User: The target is PqqD, the pyrroloquinoline quinone biosynthesis peptide chaperone from Deinococcus.

Target sequence: MSLHLYRGARLRYDRTREQHVLLRAEEVTELNATAFEILSLCDGRSDAAVVAELLTRYPQADPAELAADVAEFLAEAQASQWIQRTEGTP

Starting antibody Fv, numbered sequentially along each chain (H: heavy, L: light; target residues unprefixed): VH: EVQLVESGPSLVKPSQTLSLTCSVTGDSIRRGYWNWIRKFPGNKLEFMGYILGSEVIYYKPSLKSRISITRDTSKNQYFLQLNSVTAEDTATYYCARGLNPNFRGIRYMDYWGQGTSVTVSS VL: DIQMTQTTSSLSASLGDGITISCRASQDISNYLNWYQQKPDGTVKLLIYYTSNLHSGVPSRFSGSGSGTDYSLTISNLEQEDIATYFCQQSYTRRWTFGGGTKLEIK

Computed backbone of the complex, before any changes:
């Protein structure tokens, strides 16, 4: 399965808020560093590819714990309609 | 501003199910981590598990066969059930809001309930 | 599971003193260490997260330090309100574990 931002969603830096944000429809959501970093990796790659990339960035992290943290975040993001999942294109 | 309040029976008989409610005000349980912790006689704290706003659940492995955490978002409450209790389950039970400001396990519990004392005895 | 040890179970000190509470982990926890305060009335508050970050509203007389397996909470200029039990907690793994607590009494 491939991860994407929810349809019409965009990541931006908002200078007025001095914060990264997710723009969706007419809604602006402030993102903490964790949210922004993971969402930036939702560019068509798989869940496993997101974890693999973060493990290279954070080599001191316990691999199983980092994978679990990413999985929990993606579940929250999907439930909040920040991301969507698609099957691979043939 | 955020408040969590535990409620439920103070006495439960062995082999029965302990059921507790955490009522949350000042924040929505639709997002974040909603935890249960207990403190045994002798000041030993034990993390039991949590439920996320997405309904993803984590249970401490040693409790997994006996524990259930659920929620009711319309009431802004979440619940603990612990089956087949024994005297070893006698403790003060706390609910707590958890935050994870990054995915590397910097998780902490910033608001706790006052705790509710539960005795398991015949 | 990662064992968290607070060797000192109780401390007695005078108002205005400084004290240090120690916490040792059974393995390297890479600064994933939080400190909580439980007042005698049962109220629990987060003091410090990730070894040294003060939680909002916590007085600056509280500080944390450490690395690897050894961590400390320091309280300077003790006040009556600091009477409490202090717990360390590792967040390195999801199987969070707590130290046994250190009870602070002020004479």

Model: All structures and binding effects here are computed rather than measured, and may be mistaken.

User: The first step is L:Arg95 to Thr, in CDR-L3, where the arginine has no stable target contact. What happens?

Model: Predicted affinity rises sharply, and this becomes the baseline. The threonine makes no stable contact either, but H:Pro101 now packs against Thr34 and Asp69, while some other contacts fade. Any benefit is probably indirect, perhaps through loop shape.

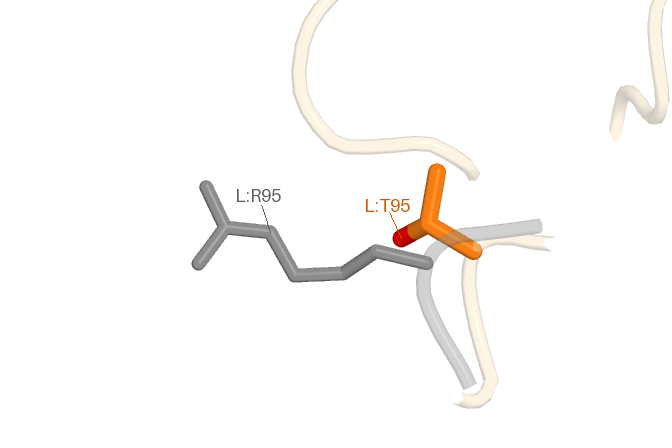
L:Arg95 to Thr, with no target residue near enough to draw; close-ups show old side chains gray, new ones orange and target residues blue. In every panel, a dashed line is a polar contact in that particular model; the description keeps to bonds found in a majority of the models.

User: What about H:Leu99 to Ile? This CDR-H3 leucine has no lasting contact with the target.

Model: It scores far below the baseline and is dropped. The isoleucine also stays clear, but H:Pro101 loses its packing on Thr34 and Asp69. Branching nearer the backbone may shift this version of the loop.

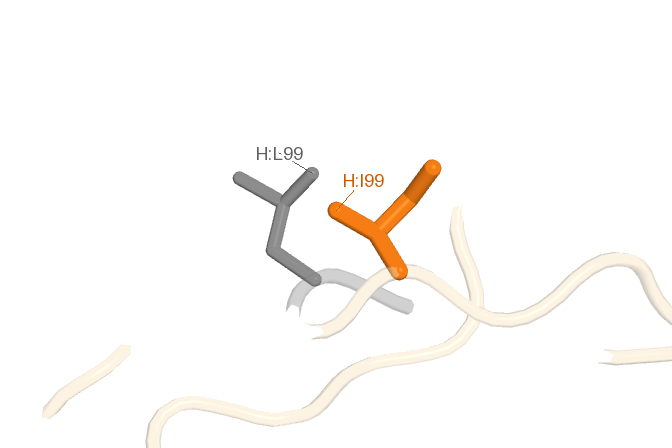
H:Leu99 to Ile, with no target residue close enough to show.

User: Next are H:Pro101 to His and H:Phe103 to Leu. The proline rests on Thr34, Asp69 and Phe73, and the phenylalanine on Thr34, Ile38, Leu54, Tyr58 and Leu66.

Model: The pair is a large predicted loss. The histidine only grazes Thr34, and the leucine keeps much of the hydrophobic patch but misses Leu66. Looser packing could be responsible, though neither replacement is isolated.

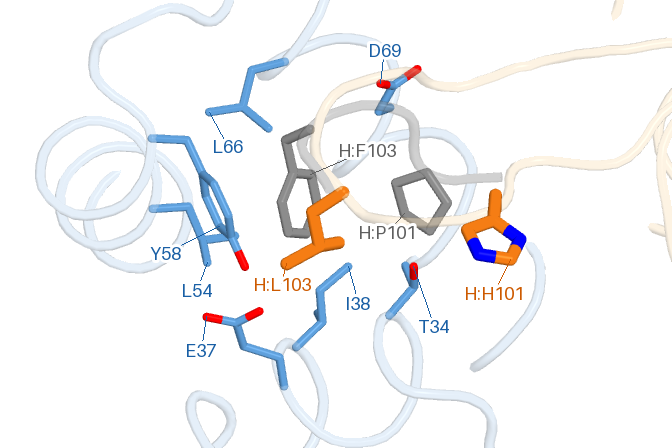
H:Pro101 to His and H:Phe103 to Leu, near Thr34, Ile38, Leu54, Tyr58 and Leu66.

User: And H:Phe103 to Leu alone, removing just the ring from that patch?

Model: It is predicted to destabilize the complex greatly, and no reliable binding pose emerges. With the rest of this loop unchanged, the smaller leucine seems a poor substitute for the ring.

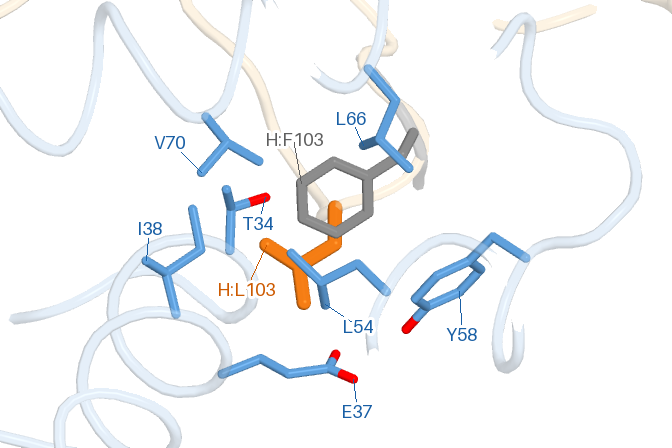
H:Phe103 to Leu, beside Thr34, Ile38, Leu54, Tyr58 and Leu66.

User: Now take H:Arg30 to Thr, H:Pro101 to Tyr, H:Ile106 to Gly and L:Trp96 to Tyr. The arginine brushes Glu76, the proline packs as before, the isoleucine grazes Thr34, and the tryptophan has no stable contact.

Model: The set is predicted to be deleterious. H:Tyr101 packs on Thr34 and Phe73 and hydrogen-bonds to Glu76, but no longer rests on Asp69. H:Thr30 still brushes Glu76, while H:Gly106 and L:Tyr96 make no lasting contact. Glycine may loosen the loop, but the blame cannot be assigned.

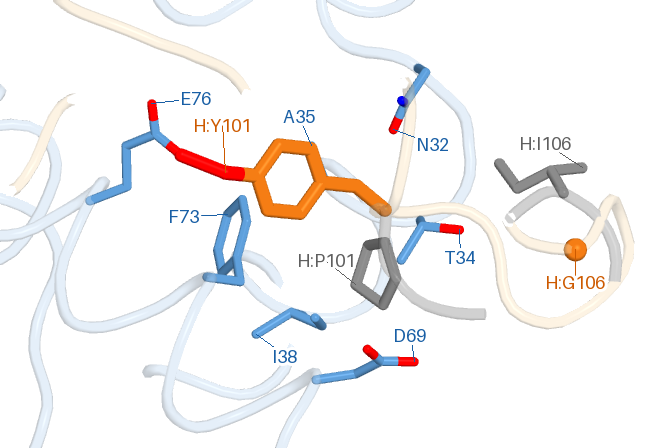
H:Pro101 to Tyr and H:Ile106 to Gly, near Thr34, Asp69, Phe73 and Glu76.

User: How does H:Arg104 to Ile fare? The arginine lies against Ala33, Thr34 and Tyr58 and forms a salt bridge with Glu37.

Model: Predicted affinity falls. The salt bridge goes, and the isoleucine packs on Thr34, Ile38, Leu54, Tyr58 and Leu66, the patch H:Phe103 occupies in the baseline. A second hydrophobic side chain may compete for that site and rearrange the loop.

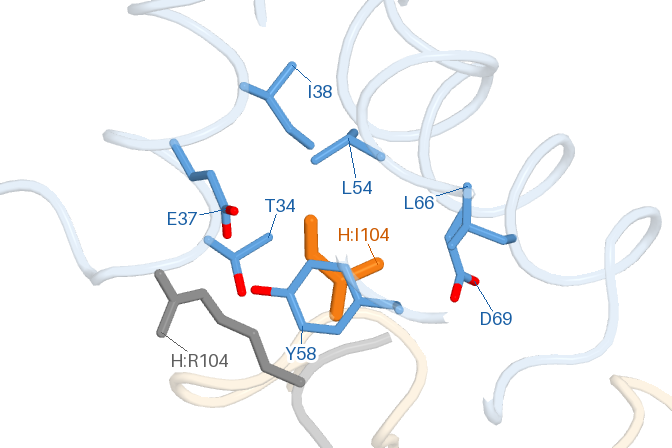
H:Arg104 to Ile, among Thr34, Glu37, Ile38, Leu54, Tyr58 and Leu66.

User: Consider H:Arg31 to Trp, H:Tyr50 to Thr, H:Gly53 to His and L:Arg94 to Gln. H:Arg31 packs on Glu76 and Trp82 and hydrogen-bonds to Ser80, H:Tyr50 hydrogen-bonds to Glu72, and H:Gly53 skims Glu76. L:Arg94 pairs with Glu65 and Glu72.

Model: This scores far below the baseline, with no dependable pose. Removing positive charges and a hydrogen-bond donor from an acidic face is a plausible cause, as is crowding at the former glycine.

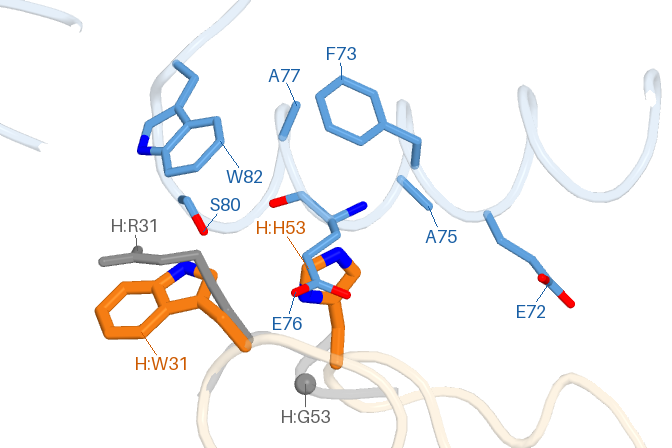
H:Arg31 to Trp and H:Gly53 to His, laid onto the baseline pose near Glu72, Glu76, Ser80 and Trp82.

User: What of H:Pro101 to His with H:Arg104 to Pro? The original proline sits on Thr34, Asp69 and Phe73, and the arginine reaches Ala33, Thr34, Glu37 and Tyr58.

Model: The result is a predicted loss. H:His101 packs on Thr34 and Phe73 and gains a backbone hydrogen bond with Asn32, while H:Pro104 packs only on Tyr58. In this loop, that apparently fails to make up for the lost contacts with Glu37 and Asp69.

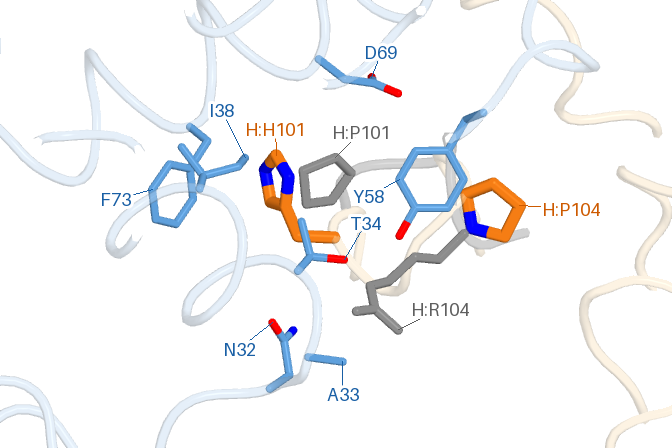
H:Pro101 to His and H:Arg104 to Pro, near Asn32, Thr34, Tyr58, Asp69 and Phe73.

User: Then comes H:Val56 to Ile with H:Phe103 to Leu. The CDR-H2 valine lightly touches Glu72 and Ala75, and the phenylalanine sits in the hydrophobic patch.

Model: The pair is predicted to be strongly deleterious, and its placement is uncertain. It resembles the leucine replacement alone, so the isoleucine offers no evident rescue.

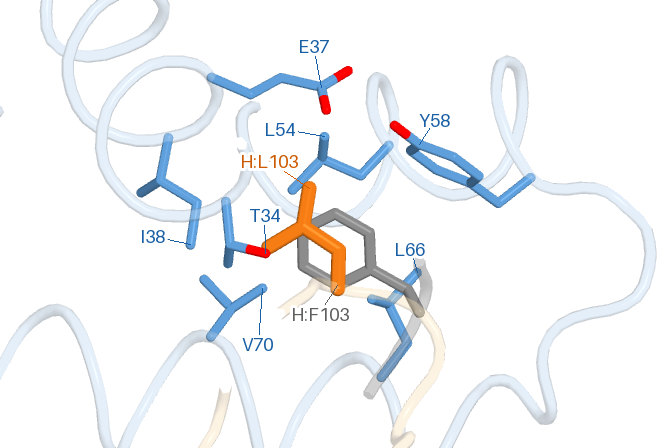
H:Phe103 to Leu, shown with Thr34, Ile38, Leu54, Tyr58 and Leu66.

User: Suppose H:Val56 to Ile, H:Pro101 to His, H:Phe103 to Leu and H:Arg104 to Pro come together, altering those contacts with Ala75, Thr34, the patch and Glu37 at once.

Model: The combination is predicted to stabilize the complex and becomes the baseline. H:Ile56 packs on Glu72 and Ala75, and H:His101 forms a backbone-to-backbone hydrogen bond with Thr34. H:Leu103 lies against Thr34, Glu37, Ile38, Leu54 and Tyr58, and H:Pro104 against Tyr58 and Ala61. H:Asn100 also gains a backbone hydrogen bond with Asn32.

Every subset tried scores below the earlier baseline, so the replacements seem to depend on each other. Moving the proline may give the loop a shape that suits leucine.

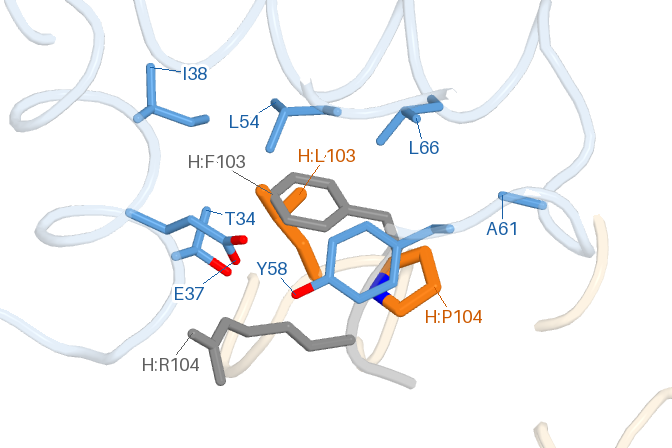
H:Phe103 to Leu and H:Arg104 to Pro, against Thr34, Glu37, Ile38, Leu54, Tyr58 and Ala61.

User: From there, what about H:Pro104 to Ile and L:Tyr92 to His? The proline contacts Tyr58 and Ala61, and the tyrosine just reaches Glu65.

Model: Predicted affinity falls steeply, with no trustworthy pose. The loop may need proline's rigidity, and isoleucine here is unfavorable in the earlier loop too, but the histidine could contribute.

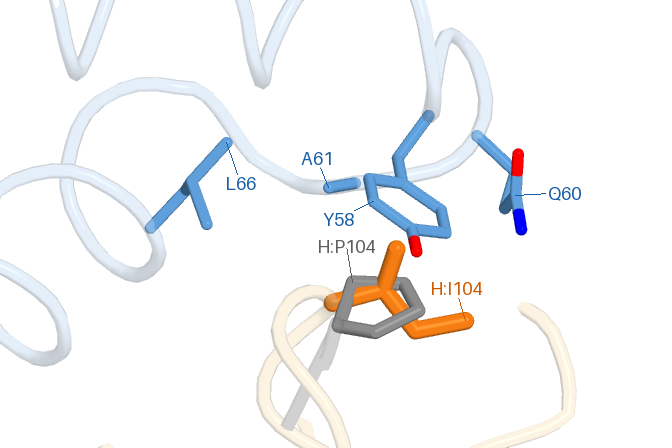
H:Pro104 to Ile, near Tyr58, Gln60, Ala61 and Leu66.

User: Take H:Asn100 to Lys, H:His101 to Ser, H:Arg107 to Lys and L:Thr93 to Asn. H:Asn100 hydrogen-bonds with Asn32 and Thr34, and H:His101 with Thr34. H:Arg107 pairs with Asp69, and L:Thr93 grazes Glu65.

Model: That is a large predicted loss. H:Lys107 forms salt bridges with Asp69 and Glu72, and L:Asn93 packs on Glu65. However, H:Lys100 and H:Ser101 make only glancing contacts, and H:Leu103 stops packing on Thr34 and Glu37. Charge pairing probably cannot replace the hydrogen bonds around Thr34.

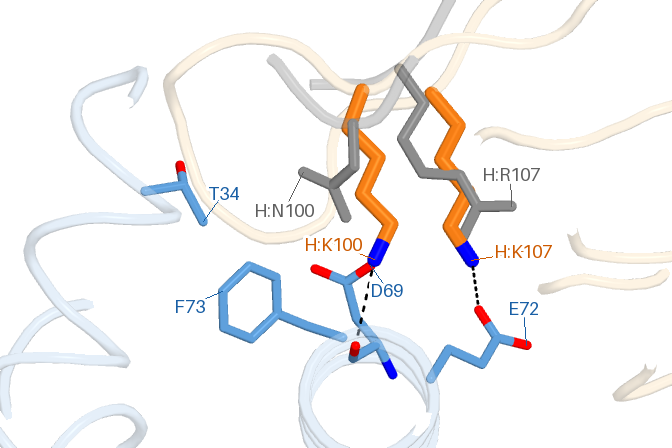
H:Asn100 to Lys and H:Arg107 to Lys, near Thr34, Asp69, Glu72 and Phe73.

User: How about H:His101 to Gln, H:Gly105 to Lys, L:Thr93 to Val and L:Arg94 to Trp? The histidine and glycine make backbone hydrogen bonds with Thr34 and Asp69, respectively. The threonine grazes Glu65, and the arginine pairs with Glu65, Asp69 and Glu72.

Model: These are predicted to destabilize the complex severely, leaving its arrangement unclear. Tryptophan cannot form the arginine's salt bridges, and lysine may strain the loop where glycine fits. Both sets that replace L:Arg94 fare badly, though neither isolates it.

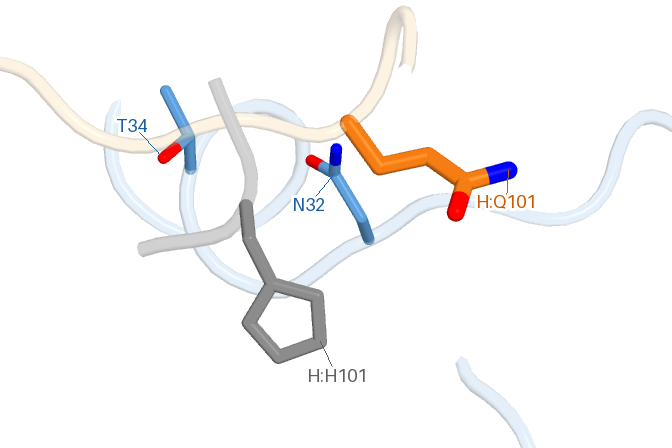
H:His101 to Gln, laid onto the baseline pose beside Asn32 and Thr34.

User: Next, H:Leu99 to Ile with L:Tyr92 to Phe. The leucine has no stable contact, and the tyrosine skims Glu65.

Model: This is predicted to be beneficial and becomes the baseline. H:Ile99 stays off the target and L:Phe92 still skims Glu65, so contacts do not explain the gain. The same isoleucine is a large predicted loss in the earlier loop, so either the remodelled loop accommodates it or the phenylalanine outweighs its cost.

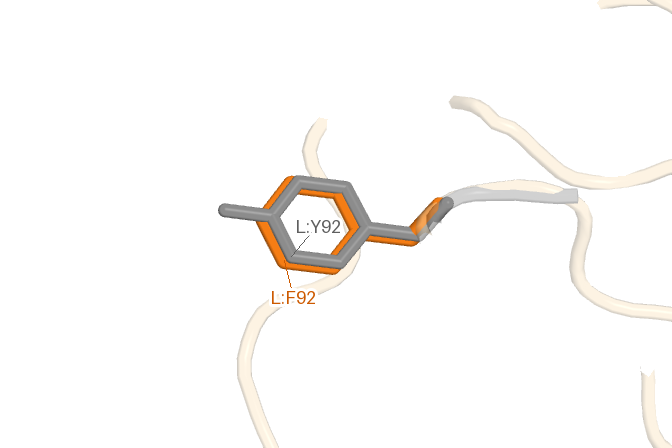
L:Tyr92 to Phe, with no target residue near enough to draw.

User: And H:Arg30 to Val, in CDR-H1, where the arginine brushes Glu76?

Model: It is predicted to be roughly neutral, and the baseline stays. Valine brushes Glu76 too, although the backbone hydrogen bond between H:Gly105 and Asp69 disappears. This peripheral charge seems to matter little.

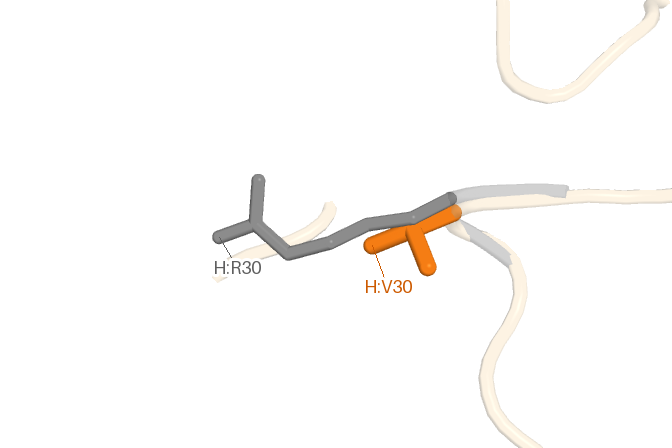
H:Arg30 to Val, with no target residue within drawing range.

User: Which design is best overall?

Model: The current baseline, which scores far above the start and has a confidently modelled interface. It carries H:Val56 to Ile, H:Leu99 to Ile, H:Pro101 to His, H:Phe103 to Leu, H:Arg104 to Pro, L:Tyr92 to Phe and L:Arg95 to Thr.

Its sequence: VH: EVQLVESGPSLVKPSQTLSLTCSVTGDSIRRGYWNWIRKFPGNKLEFMGYILGSEIIYYKPSLKSRISITRDTSKNQYFLQLNSVTAEDTATYYCARGINHNLPGIRYMDYWGQGTSVTVSS VL: DIQMTQTTSSLSASLGDGITISCRASQDISNYLNWYQQKPDGTVKLLIYYTSNLHSGVPSRFSGSGSGTDYSLTISNLEQEDIATYFCQQSFTRTWTFGGGTKLEIK

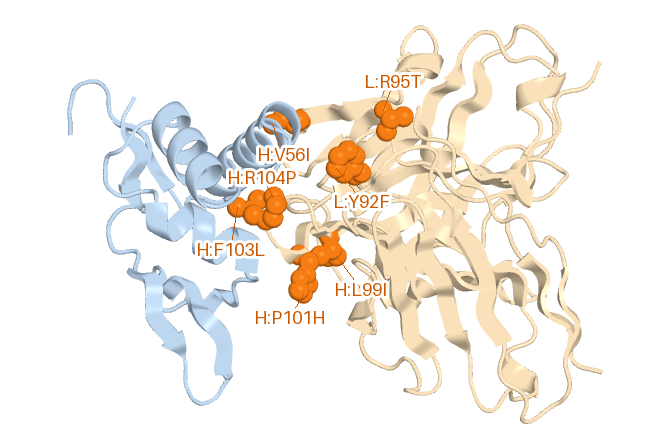
The whole final complex, with the target pale blue, the binder pale orange and side chains that differ from the start as orange spheres.

User: So what does this target want from a binder?

Model: The predictions favor a hydrophobic side chain at H:103, against Ile38, Leu54 and Tyr58. Phenylalanine suits the original loop, while leucine succeeds only alongside H:Ile56, H:His101 and H:Pro104. Next to it, H:Asn100 through H:Leu103 hydrogen-bond with Thr34, largely through backbone atoms.

On the acidic helix, they favor keeping positive charges and hydrogen-bond donors. L:Arg94 and H:Arg107 pair with Asp69 and Glu72, and L:Arg94 also reaches Glu65. H:Tyr33 and H:Tyr50 hydrogen-bond to Glu72, while H:Gly32, H:Gly53 and H:Ser54 engage Glu76. At the edge, H:Arg31 meets Ser80 and Trp82.

They disfavor isoleucine at H:104 and piecemeal changes to CDR-H3. Sets that disrupt the Thr34 hydrogen bonds, remove L:Arg94 or add bulk at H:Gly53 or H:Gly105 also fare poorly, though individual blame is uncertain. Positions with no stable target contact, such as L:95 and H:99, can still shift predicted affinity considerably.